Interviewer: What are the two sequences? Start with the target, the ribonuclease VapC from a Solirubrobacterales bacterium, possibly one domain of it.

Target: MDAVELLSGEAPFIVDTSAWWRFSLLPGELAGLINAAIGNDRLWITPIVRMEILYSARSTSEFIALETELDGFRILRNDRAVTDAAMTAIRELAERSDGYHRVPITDALIAAAAAEHGGVAVLHHDAHFQKLAEVLAFQGIRLPGS

Starting binder, a 92-residue minibinder: MSLEEALERAEEDPEFAEMLEEYLEDFAESIREVYEEAKAETDDPEEIGRALRRHAFKLAVEYAQEYPEFPEDLQEINELLGDFLREFLEEQ

Folding the sequences together gives this model.
């Protein structure tokens, strides 16, 4: 499944921070599809994604404004099942070859949240999700761009 | 950029002032429409608030796509929308 197919559907999906910053840069058909998905409440985030987006705020005023908008999205919890799944996934990657476990901790937690919530798709622009999909049951969908 | 900062910039930049006026008028009109639609579907103030906040973000993305001659910093547009949305919600 590619980004056009994901965005044209009706199912919710998790947005990784890497995809979030690219929404305003999308060409043509993808621009319209993402705007419709936002309006139809299909975008979910995790506490990790929320924190990463807020980290980019350069002032208190920016932080509060961005926080207000982020409160419009549903948040998938980062509970014990998610953290346990992320730790197991990293162990399984380490068992495959030397250094294969070296993925960002935040990506591992986001992918684990997807897996623990019925395999909800993750929209991203970060190749680490392809590796994480080898050991966690979710589908990573790459948002194209340069 | 806060609404106050945007208004100060508009005093010195007529092209920005024109863009800002159009943006805020479209935003206010759209937010009121979304508010009335959400109220027709639910009595839950949290769900109404979520709908308004999602729509505010959607508008920010649309404006960044449509106005390439202005800053593409999504955070600046989101700041303007966040300030306006807080004022609207306080009036409700």
């Amino acid at each position: 499944m590619d980004a056009v197919e994901l965005l044209s559907g009706e199912a919710p999906f998790i947005v990784d921070t890497s995809a979030w910053w690219r929404f305003s840069l999308l060409p043509g058909e993808l621009a319209g599809l993402i705007n419709a998905a936002i309006g139809n409440d299909r975008l979910w985030i995790t506490p990790i994604v929320r924190m990463e987006i807020l980290y980019s705020a350069r002032s208190t005023s920016e932080f509060i404004a961005l926080e207000t908008e982020l409160d419009g999205f549903r948040i998938l919890r980062n509970d014990r099942a998610v953290t346990d799944a992320a730790m197991t996934a990293i162990r399984e990657l380490a068992e495959r070859s030397d250094g294969y476990h070296r993925v960002p901790i935040t990506d591992a937690l986001i992918a684990a949240a997807a897996a623990e919530h019925g395999g909800v798709a993750v929209l991203h622009h970060d190749a680490h999700f392809q590796k994480l999909a080898e050991v966690l049951a979710f589908q990573g969908i790459r948002l194209p761009g340069s | 950029m806060s609404l106050e900062e945007a208004l100060e910039r508009a005093e010195e930049d007529p092209e920005f002032a024109e863009m800002l006026e159009e943006y805020l008028e479209d935003f206010a009109e759209s937010i009121r429409e979304v508010y009335e639609e959400a109220k027709a579907e639910t009595d839950d103030p949290e769900e109404i608030g979520r709908a308004l906040r999602r729509h505010a973000f959607k508008l920010a993305v649309e404006y960044a796509q449509e106005y390439p001659e202005f800053p593409e910093d999504l955070q600046e547009i989101n700041e303007l929308l966040g300030d306006f949305l807080r004022e609207f919600l306080e009036e409700q």

Interviewer: Where does the binder sit?

Designer: On a patch built mostly from target helices, with W20, F23 and I38 giving it a greasy part, N35 and S61 a polar one, and E62 and E69 negative charge. Loop residues D41, F73 and R74 complete it. The binder covers this with its third and fourth helices. Helix 3 brings R50, R54, F57, K58, V61 and Q65, among others; helix 4 brings Q75, N78, E79 and R86.

Interviewer: How is a mutation judged?

Designer: Its effect is inferred from how a structure prediction model scores the interface. The structures are computed as well, and nothing here is measured.

Interviewer: The first round is R54→K, on helix 3. True or false: the variant outperforms the parent sequence in binding VapC?

Designer: R54 packs on the target's D41 and G72 and forms a salt bridge with D41. False: the variant is predicted to underperform by a wide margin, so the parent sequence stays. The model no longer places the binder with confidence, so there are no new contacts to read. Lysine keeps the positive charge, so charge alone is probably not enough here; arginine's larger, flatter head group may matter.

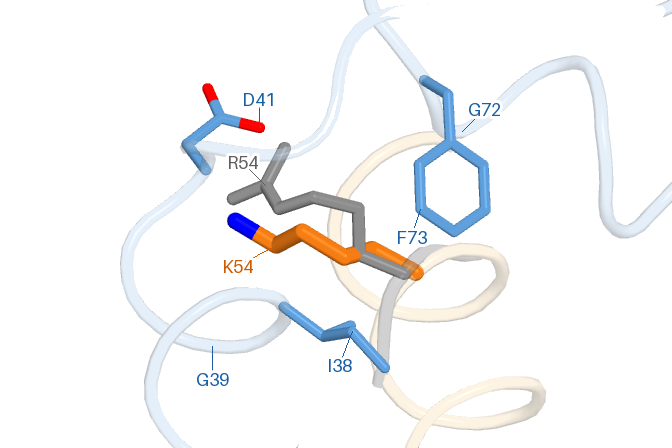
Close-up of R54→K, with the old side chain gray, the new one orange and target residues I38, G39, D41, G72 and F73 blue. These views use one predicted model apiece and draw its polar contacts as dashes; the text counts only contacts that most of the models share.

Interviewer: Next, a pair on the same helix: R54→Y with F57→Y. Is it tolerated without loss of affinity?

Designer: R54 has its D41 salt bridge, and F57 sits among the target's W20, F23, I38 and F73. No, a large loss of affinity is predicted, and the parent sequence stays. Again the binder has no trustworthy placement. Tyrosine at 54 cannot make the salt bridge, which is a likely problem, but the pair doesn't show how much each mutation contributes.

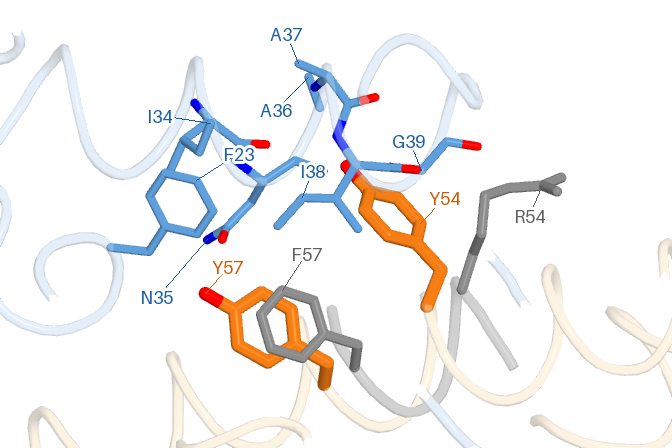
Close-up of R54→Y and F57→Y, laid onto the earlier design's pose, near target residues F23, N35, I38 and G39.

Interviewer: Now helix 4, with N78→E. Would swapping it in improve the hit?

Designer: N78 packs on the target's E69. No, it's a major setback in the prediction, and the parent sequence is kept. The modelled complex loses its definition, so the new side chain's contacts are unknown. The likely reason is charge: a glutamate here would face another glutamate.

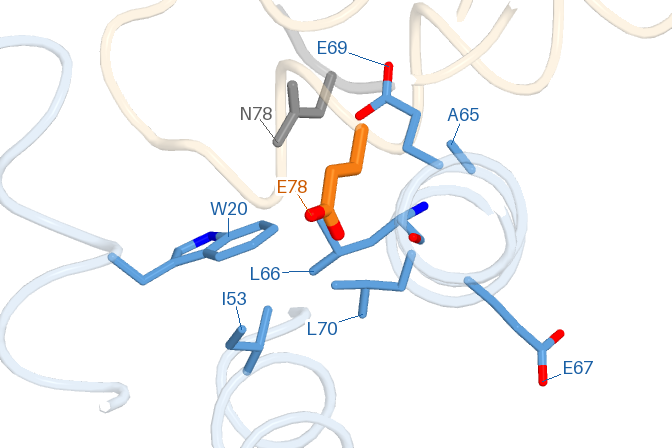
Close-up of N78→E, laid onto the earlier design's pose, near target residues A65, L66 and E69.

Interviewer: Back on helix 3, R50→L. Does the variant still hold onto the target as well as before?

Designer: R50 has a salt bridge with D41, a hydrogen bond to the backbone of G72, and packing on G72 and R74, though R74 is also a like charge nearby. No, it is expected to hold on far less well, and the parent sequence stands. No dependable arrangement comes out of the model. Leucine can neither pair with D41 nor hydrogen-bond through its side chain, which probably outweighs any relief from R74.

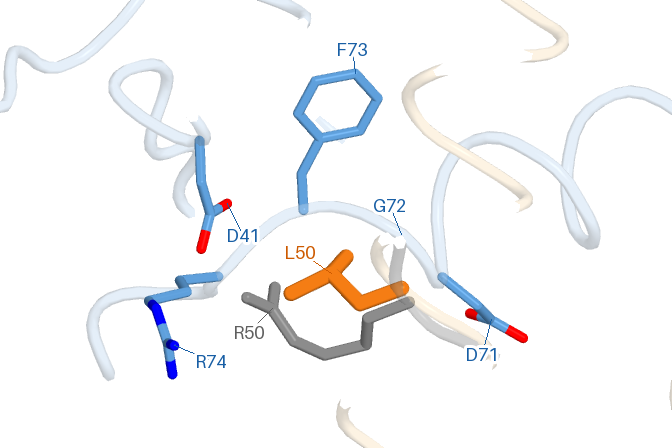
Close-up of R50→L, laid onto the earlier design's pose, near target residues D41, G72, F73 and R74.

Interviewer: Q65→E is a small change in shape. I'm worried it might wreck binding. Should I be?

Designer: Q65 hydrogen-bonds to the backbone of F23 and to N35, and packs on S24 and A31, all on the target. Yes, binding is predicted to worsen greatly, so the parent sequence remains. The model can't settle on a binding pose. The size barely changes, so the added negative charge is the likelier culprit.

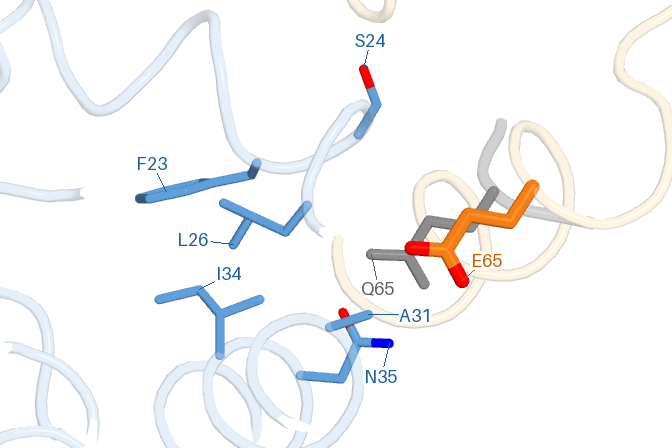
Close-up of Q65→E, laid onto the earlier design's pose, near target residues F23, S24, A31 and N35.

Interviewer: K58→M trades a charged chain for a greasy one of similar length. Could it cost the binder some of its grip?

Designer: K58 packs on the target's N35 and I38. Yes, the grip is predicted to loosen badly, and the parent sequence is unchanged. The pose becomes too uncertain to interpret. Methionine should suit I38, so what is missed may be lysine's charge or polarity.

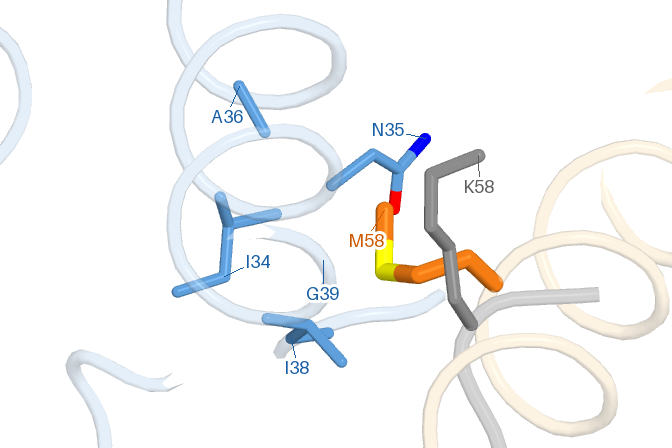
Close-up of K58→M, laid onto the earlier design's pose, near target residues N35, I38 and G39.

Interviewer: F70→R is in a loop. True or false: it outperforms the parent sequence?

Designer: F70 makes no steady contact with the target. True: it is predicted to outperform it by a wide margin, and it becomes the new parent sequence. R70 doesn't steadily touch the target either. Elsewhere, R54 now also packs on I38, while R53 loses a hydrogen bond to the backbone of T68 and its packing on G72, and N78 loses its packing on E69. Those contacts don't explain a gain this large.

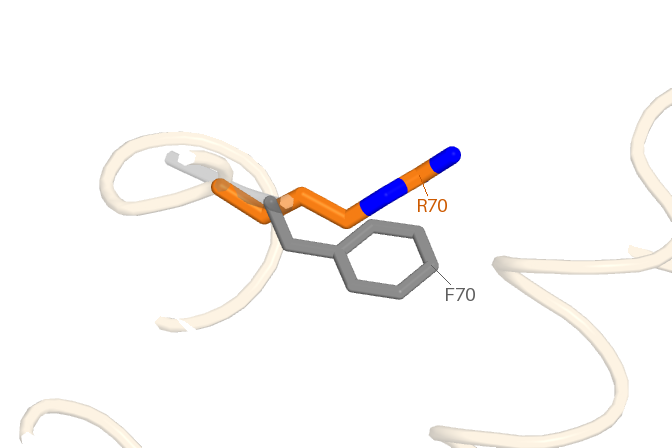
Close-up of F70→R, with no target residue close enough to be drawn.

Interviewer: On that new parent, N78→Q and L85→S together, both on helix 4. Are they tolerated without loss of affinity?

Designer: Both old residues touch the target only lightly, N78 at E69 and L85 at T68. No, a large loss is predicted, and the F70→R design stays the parent sequence. The variant's interface can't be read reliably. With such light contacts at stake, the interface doesn't account for the size of the drop, and the two mutations can't be separated.

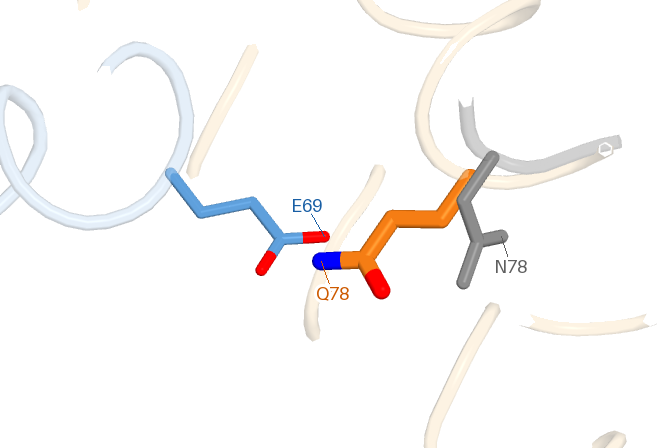
Close-up of N78→Q, laid onto the earlier design's pose, near target residue E69.

Interviewer: Q65→E comes up again, now with R70 in place. Does swapping it in improve the hit this time?

Designer: Q65 still has its hydrogen bonds to N35 and the F23 backbone, plus packing on S24 and A31. No, it's another severe setback by prediction, and the parent sequence holds. Confidence in the pose collapses here too. A negative charge still looks unwelcome at this spot, even in the improved background.

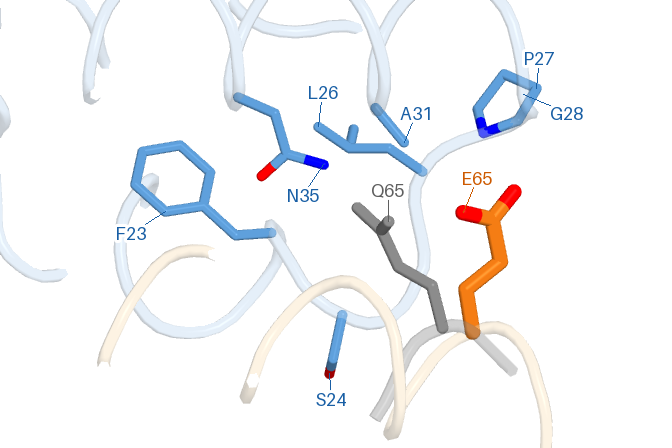
Close-up of Q65→E in the F70→R background, near target residues F23, S24, A31 and N35.

Interviewer: Then two greasy residues on helix 3 change: F57→M and V61→A. Does the variant hold on as well as before?

Designer: F57 packs on the target's W20, F23, I38, E69 and F73; V61 packs on F23 and I38. No, it is predicted to hold on much less well, and the parent sequence is kept. The model offers no firm pose. The pair gives up an aromatic ring and some bulk against a greasy, partly aromatic surface, which plausibly hurts, but the blame can't be divided.

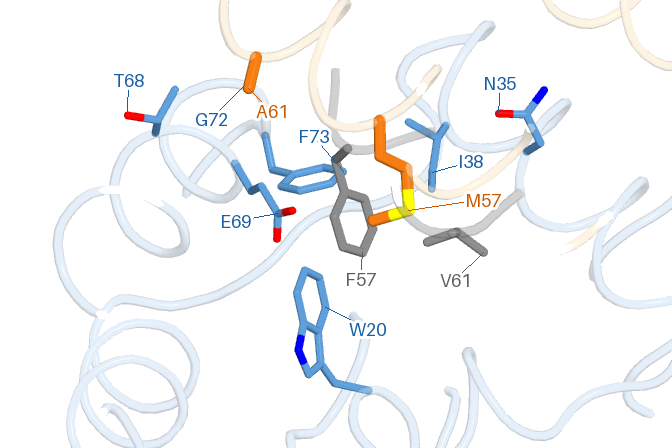
Close-up of F57→M and V61→A, near target residues W20, I38, E69 and F73.

Interviewer: E62→K, on the binder, reverses a charge. Should I worry that it wrecks binding?

Designer: The binder's E62 packs on the target's N35. No, the mutation seems to leave binding alone: the prediction is about level. With no gain, the parent sequence isn't replaced. K62 only grazes N35, and the neighboring K58 no longer packs on G39. N35 is uncharged, which may be why either sign is acceptable.

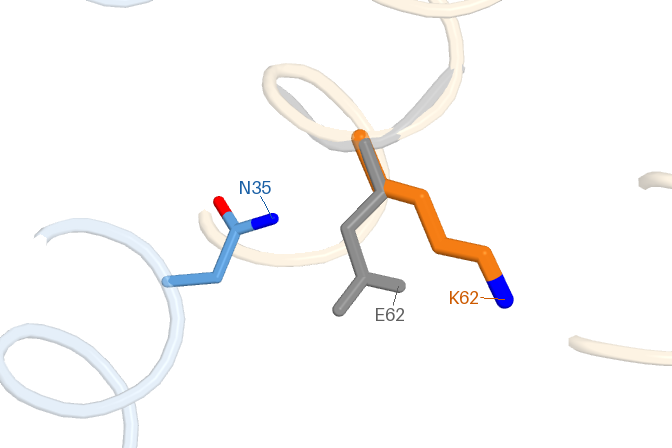
Close-up of the binder's E62→K, near target residue N35.

Interviewer: R50→V revisits an earlier position. Could it cost the binder some of its grip?

Designer: R50 still has the D41 salt bridge, the hydrogen bond to the G72 backbone, and packing on G72 and R74. Yes, the grip is predicted to loosen drastically, and the parent sequence stays. No new contacts can be trusted. Valine, like leucine, lacks the charge to answer D41, so the same explanation fits both.

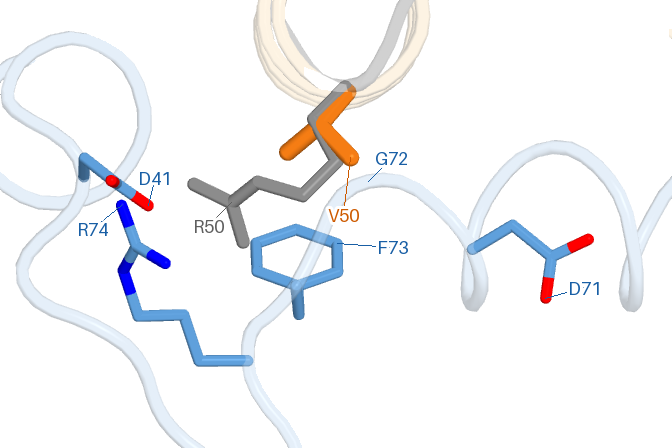
Close-up of R50→V, laid onto the earlier design's pose, near target residues D41, G72, F73 and R74.

Interviewer: F57→Y returns, this time with Y63→K. True or false: the pair outperforms the parent sequence?

Designer: F57 packs on W20, F23, I38, E69 and F73, while Y63 has no steady target contact. True: it is predicted to outperform it, by a clear but not huge step, and both mutations are carried forward. Y57 keeps all five of F57's contacts, and K63 still touches nothing steadily. The ring is preserved, so it makes sense that tyrosine fits, but the contacts don't reveal where the gain comes from.

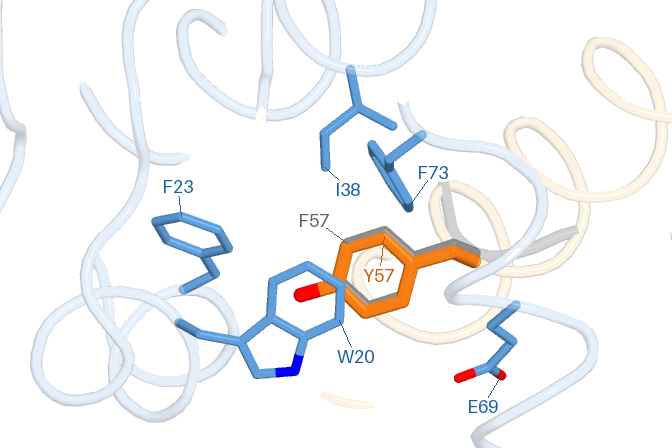
Close-up of F57→Y, near target residues W20, F23, I38, E69 and F73.

Interviewer: N78→R, then. Is it tolerated without loss of affinity?

Designer: In this parent, N78 has no steady contact with the target. Yes, and affinity is even predicted to improve clearly, so R78 joins the parent sequence. It forms a salt bridge with the target's E69. Opposite charges are the likely reason, which also fits the poor forecast for glutamate here.

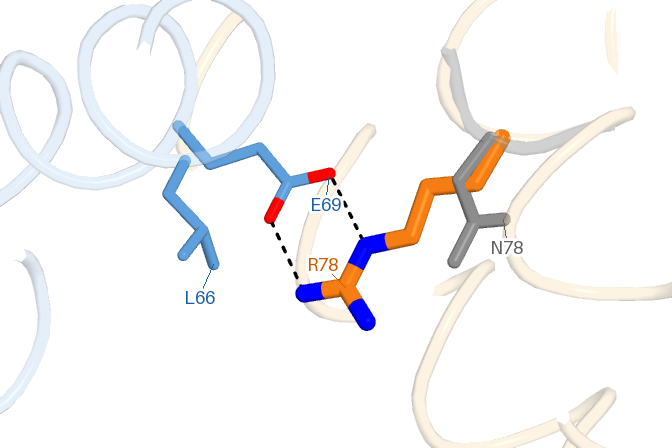
Close-up of N78→R, near target residues L66 and E69.

Interviewer: Q75→E and R86→A come together on helix 4. Would swapping them in improve the hit?

Designer: Q75 packs on the target's E62; R86 packs on I64 and hydrogen-bonds to T68. No, it's a setback in the prediction, though not a collapse, and the parent sequence remains. E75 now sits near the like charge of the target's E62, A86 has no steady contact, and E79 stops packing on A65. Repulsion at 75 and lost contacts at 86 could both contribute.

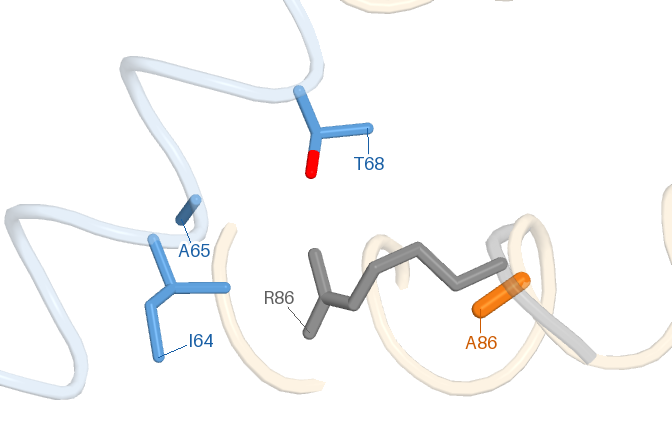
Close-up of R86→A, near target residues I64, A65 and T68.

Interviewer: Y57→H with R86→K: does that variant still hold onto the target as well?

Designer: Y57 has its five partners, W20, F23, I38, E69 and F73, and R86 has I64 and T68. No, it is predicted to hold on less well, and the parent sequence is kept. H57 gains a hydrogen bond to E69 but no longer packs on F23 or I38. K86 only brushes I64 and T68, and K58 comes off G39. Weaker greasy packing is a reasonable suspect, with the lysine's share unknown.

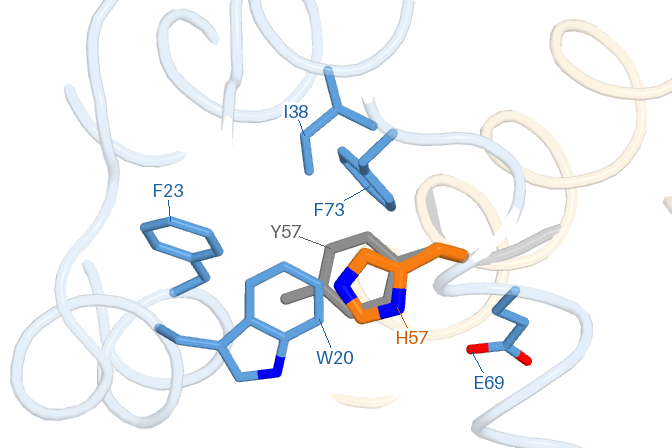
Close-up of Y57→H, near target residues W20, F23, I38, E69 and F73.

Interviewer: Q65→E once more, on the current parent. Should I be worried about binding?

Designer: Q65 hydrogen-bonds to the F23 backbone and N35, and packs on S24. Yes, binding is predicted to worsen, though less drastically than before, and the parent sequence stays. This time the pose is readable: E65 keeps S24 but loses both hydrogen bonds. K58 leaves I38 and G39, and V61 trades F23 for S24. R53 regains the T68 backbone and G72, evidently not enough to compensate. Losing those hydrogen bonds is the simplest explanation.

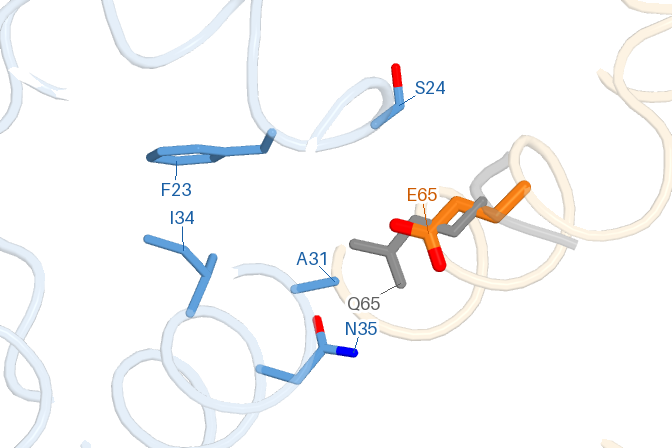
Close-up of Q65→E in the current parent, near target residues F23, S24, A31 and N35.

Interviewer: And Y57→R, which puts a positive charge near E69. Could it cost some grip?

Designer: Y57 packs on W20, F23, I38, E69 and F73. Yes, the grip is predicted to loosen, and the parent sequence is retained. R57 does form a salt bridge with E69, but gives up F23 and I38. K58 also leaves G39, and E79 swaps its S61 hydrogen bond for one to the backbone of the target's E62 and loses A65. The new charge pair apparently doesn't repay the lost greasy contact.

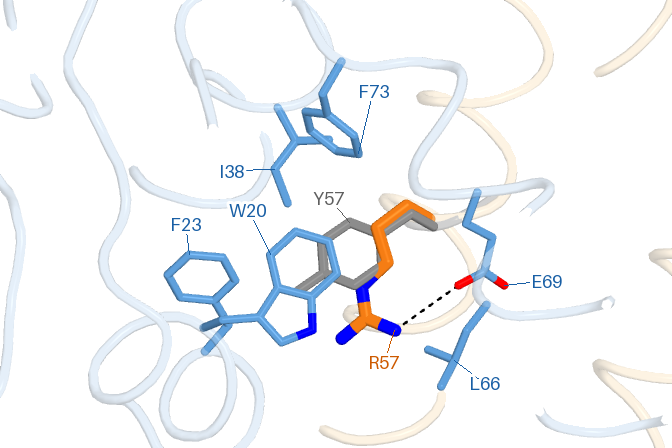
Close-up of Y57→R, near target residues W20, F23, I38, E69 and F73.

Interviewer: So which sequence is best overall?

Designer: The one carrying F57→Y, Y63→K, F70→R and N78→R. It is predicted to be far better than the starting design, with a confidently modelled interface. Whether it really binds is unknown.

Final design: MSLEEALERAEEDPEFAEMLEEYLEDFAESIREVYEEAKAETDDPEEIGRALRRHAYKLAVEKAQEYPERPEDLQEIRELLGDFLREFLEEQ

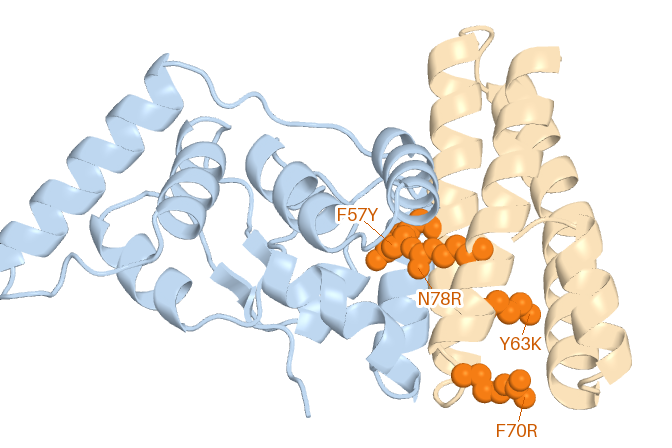
The whole final complex, target pale blue and binder pale orange, with the side chains that differ from the start as orange spheres.

Interviewer: What does this target want from a binder?

Designer: The predictions favor arginine at 50 and 54, facing D41 and G72. Leucine and valine fail at 50, and even lysine fails at 54. Position 57 wants an aromatic ring against W20, F23, I38 and F73: phenylalanine and tyrosine both serve, arginine does worse, and methionine and histidine appear only in losing pairs. Position 65 wants neutral glutamine, able to hydrogen-bond to N35 and the F23 backbone; glutamate does worse in three backgrounds. Lysine is favored over methionine at 58.

Interviewer: And helix 4?

Designer: Position 78 favors a positive charge opposite E69, and a negative one should be avoided. Arginine at 86 reaches I64 and T68, and glutamine at 75 avoids adding negative charge beside the target's E62, but both lessons rest on paired mutations, so they are tentative.

Interviewer: Where is there freedom?

Designer: Binder position 62 accepts glutamate or lysine about equally. Arginine at 70 is strongly favored over phenylalanine without touching the target, so positions outside the interface can matter too, even when the contacts don't say why.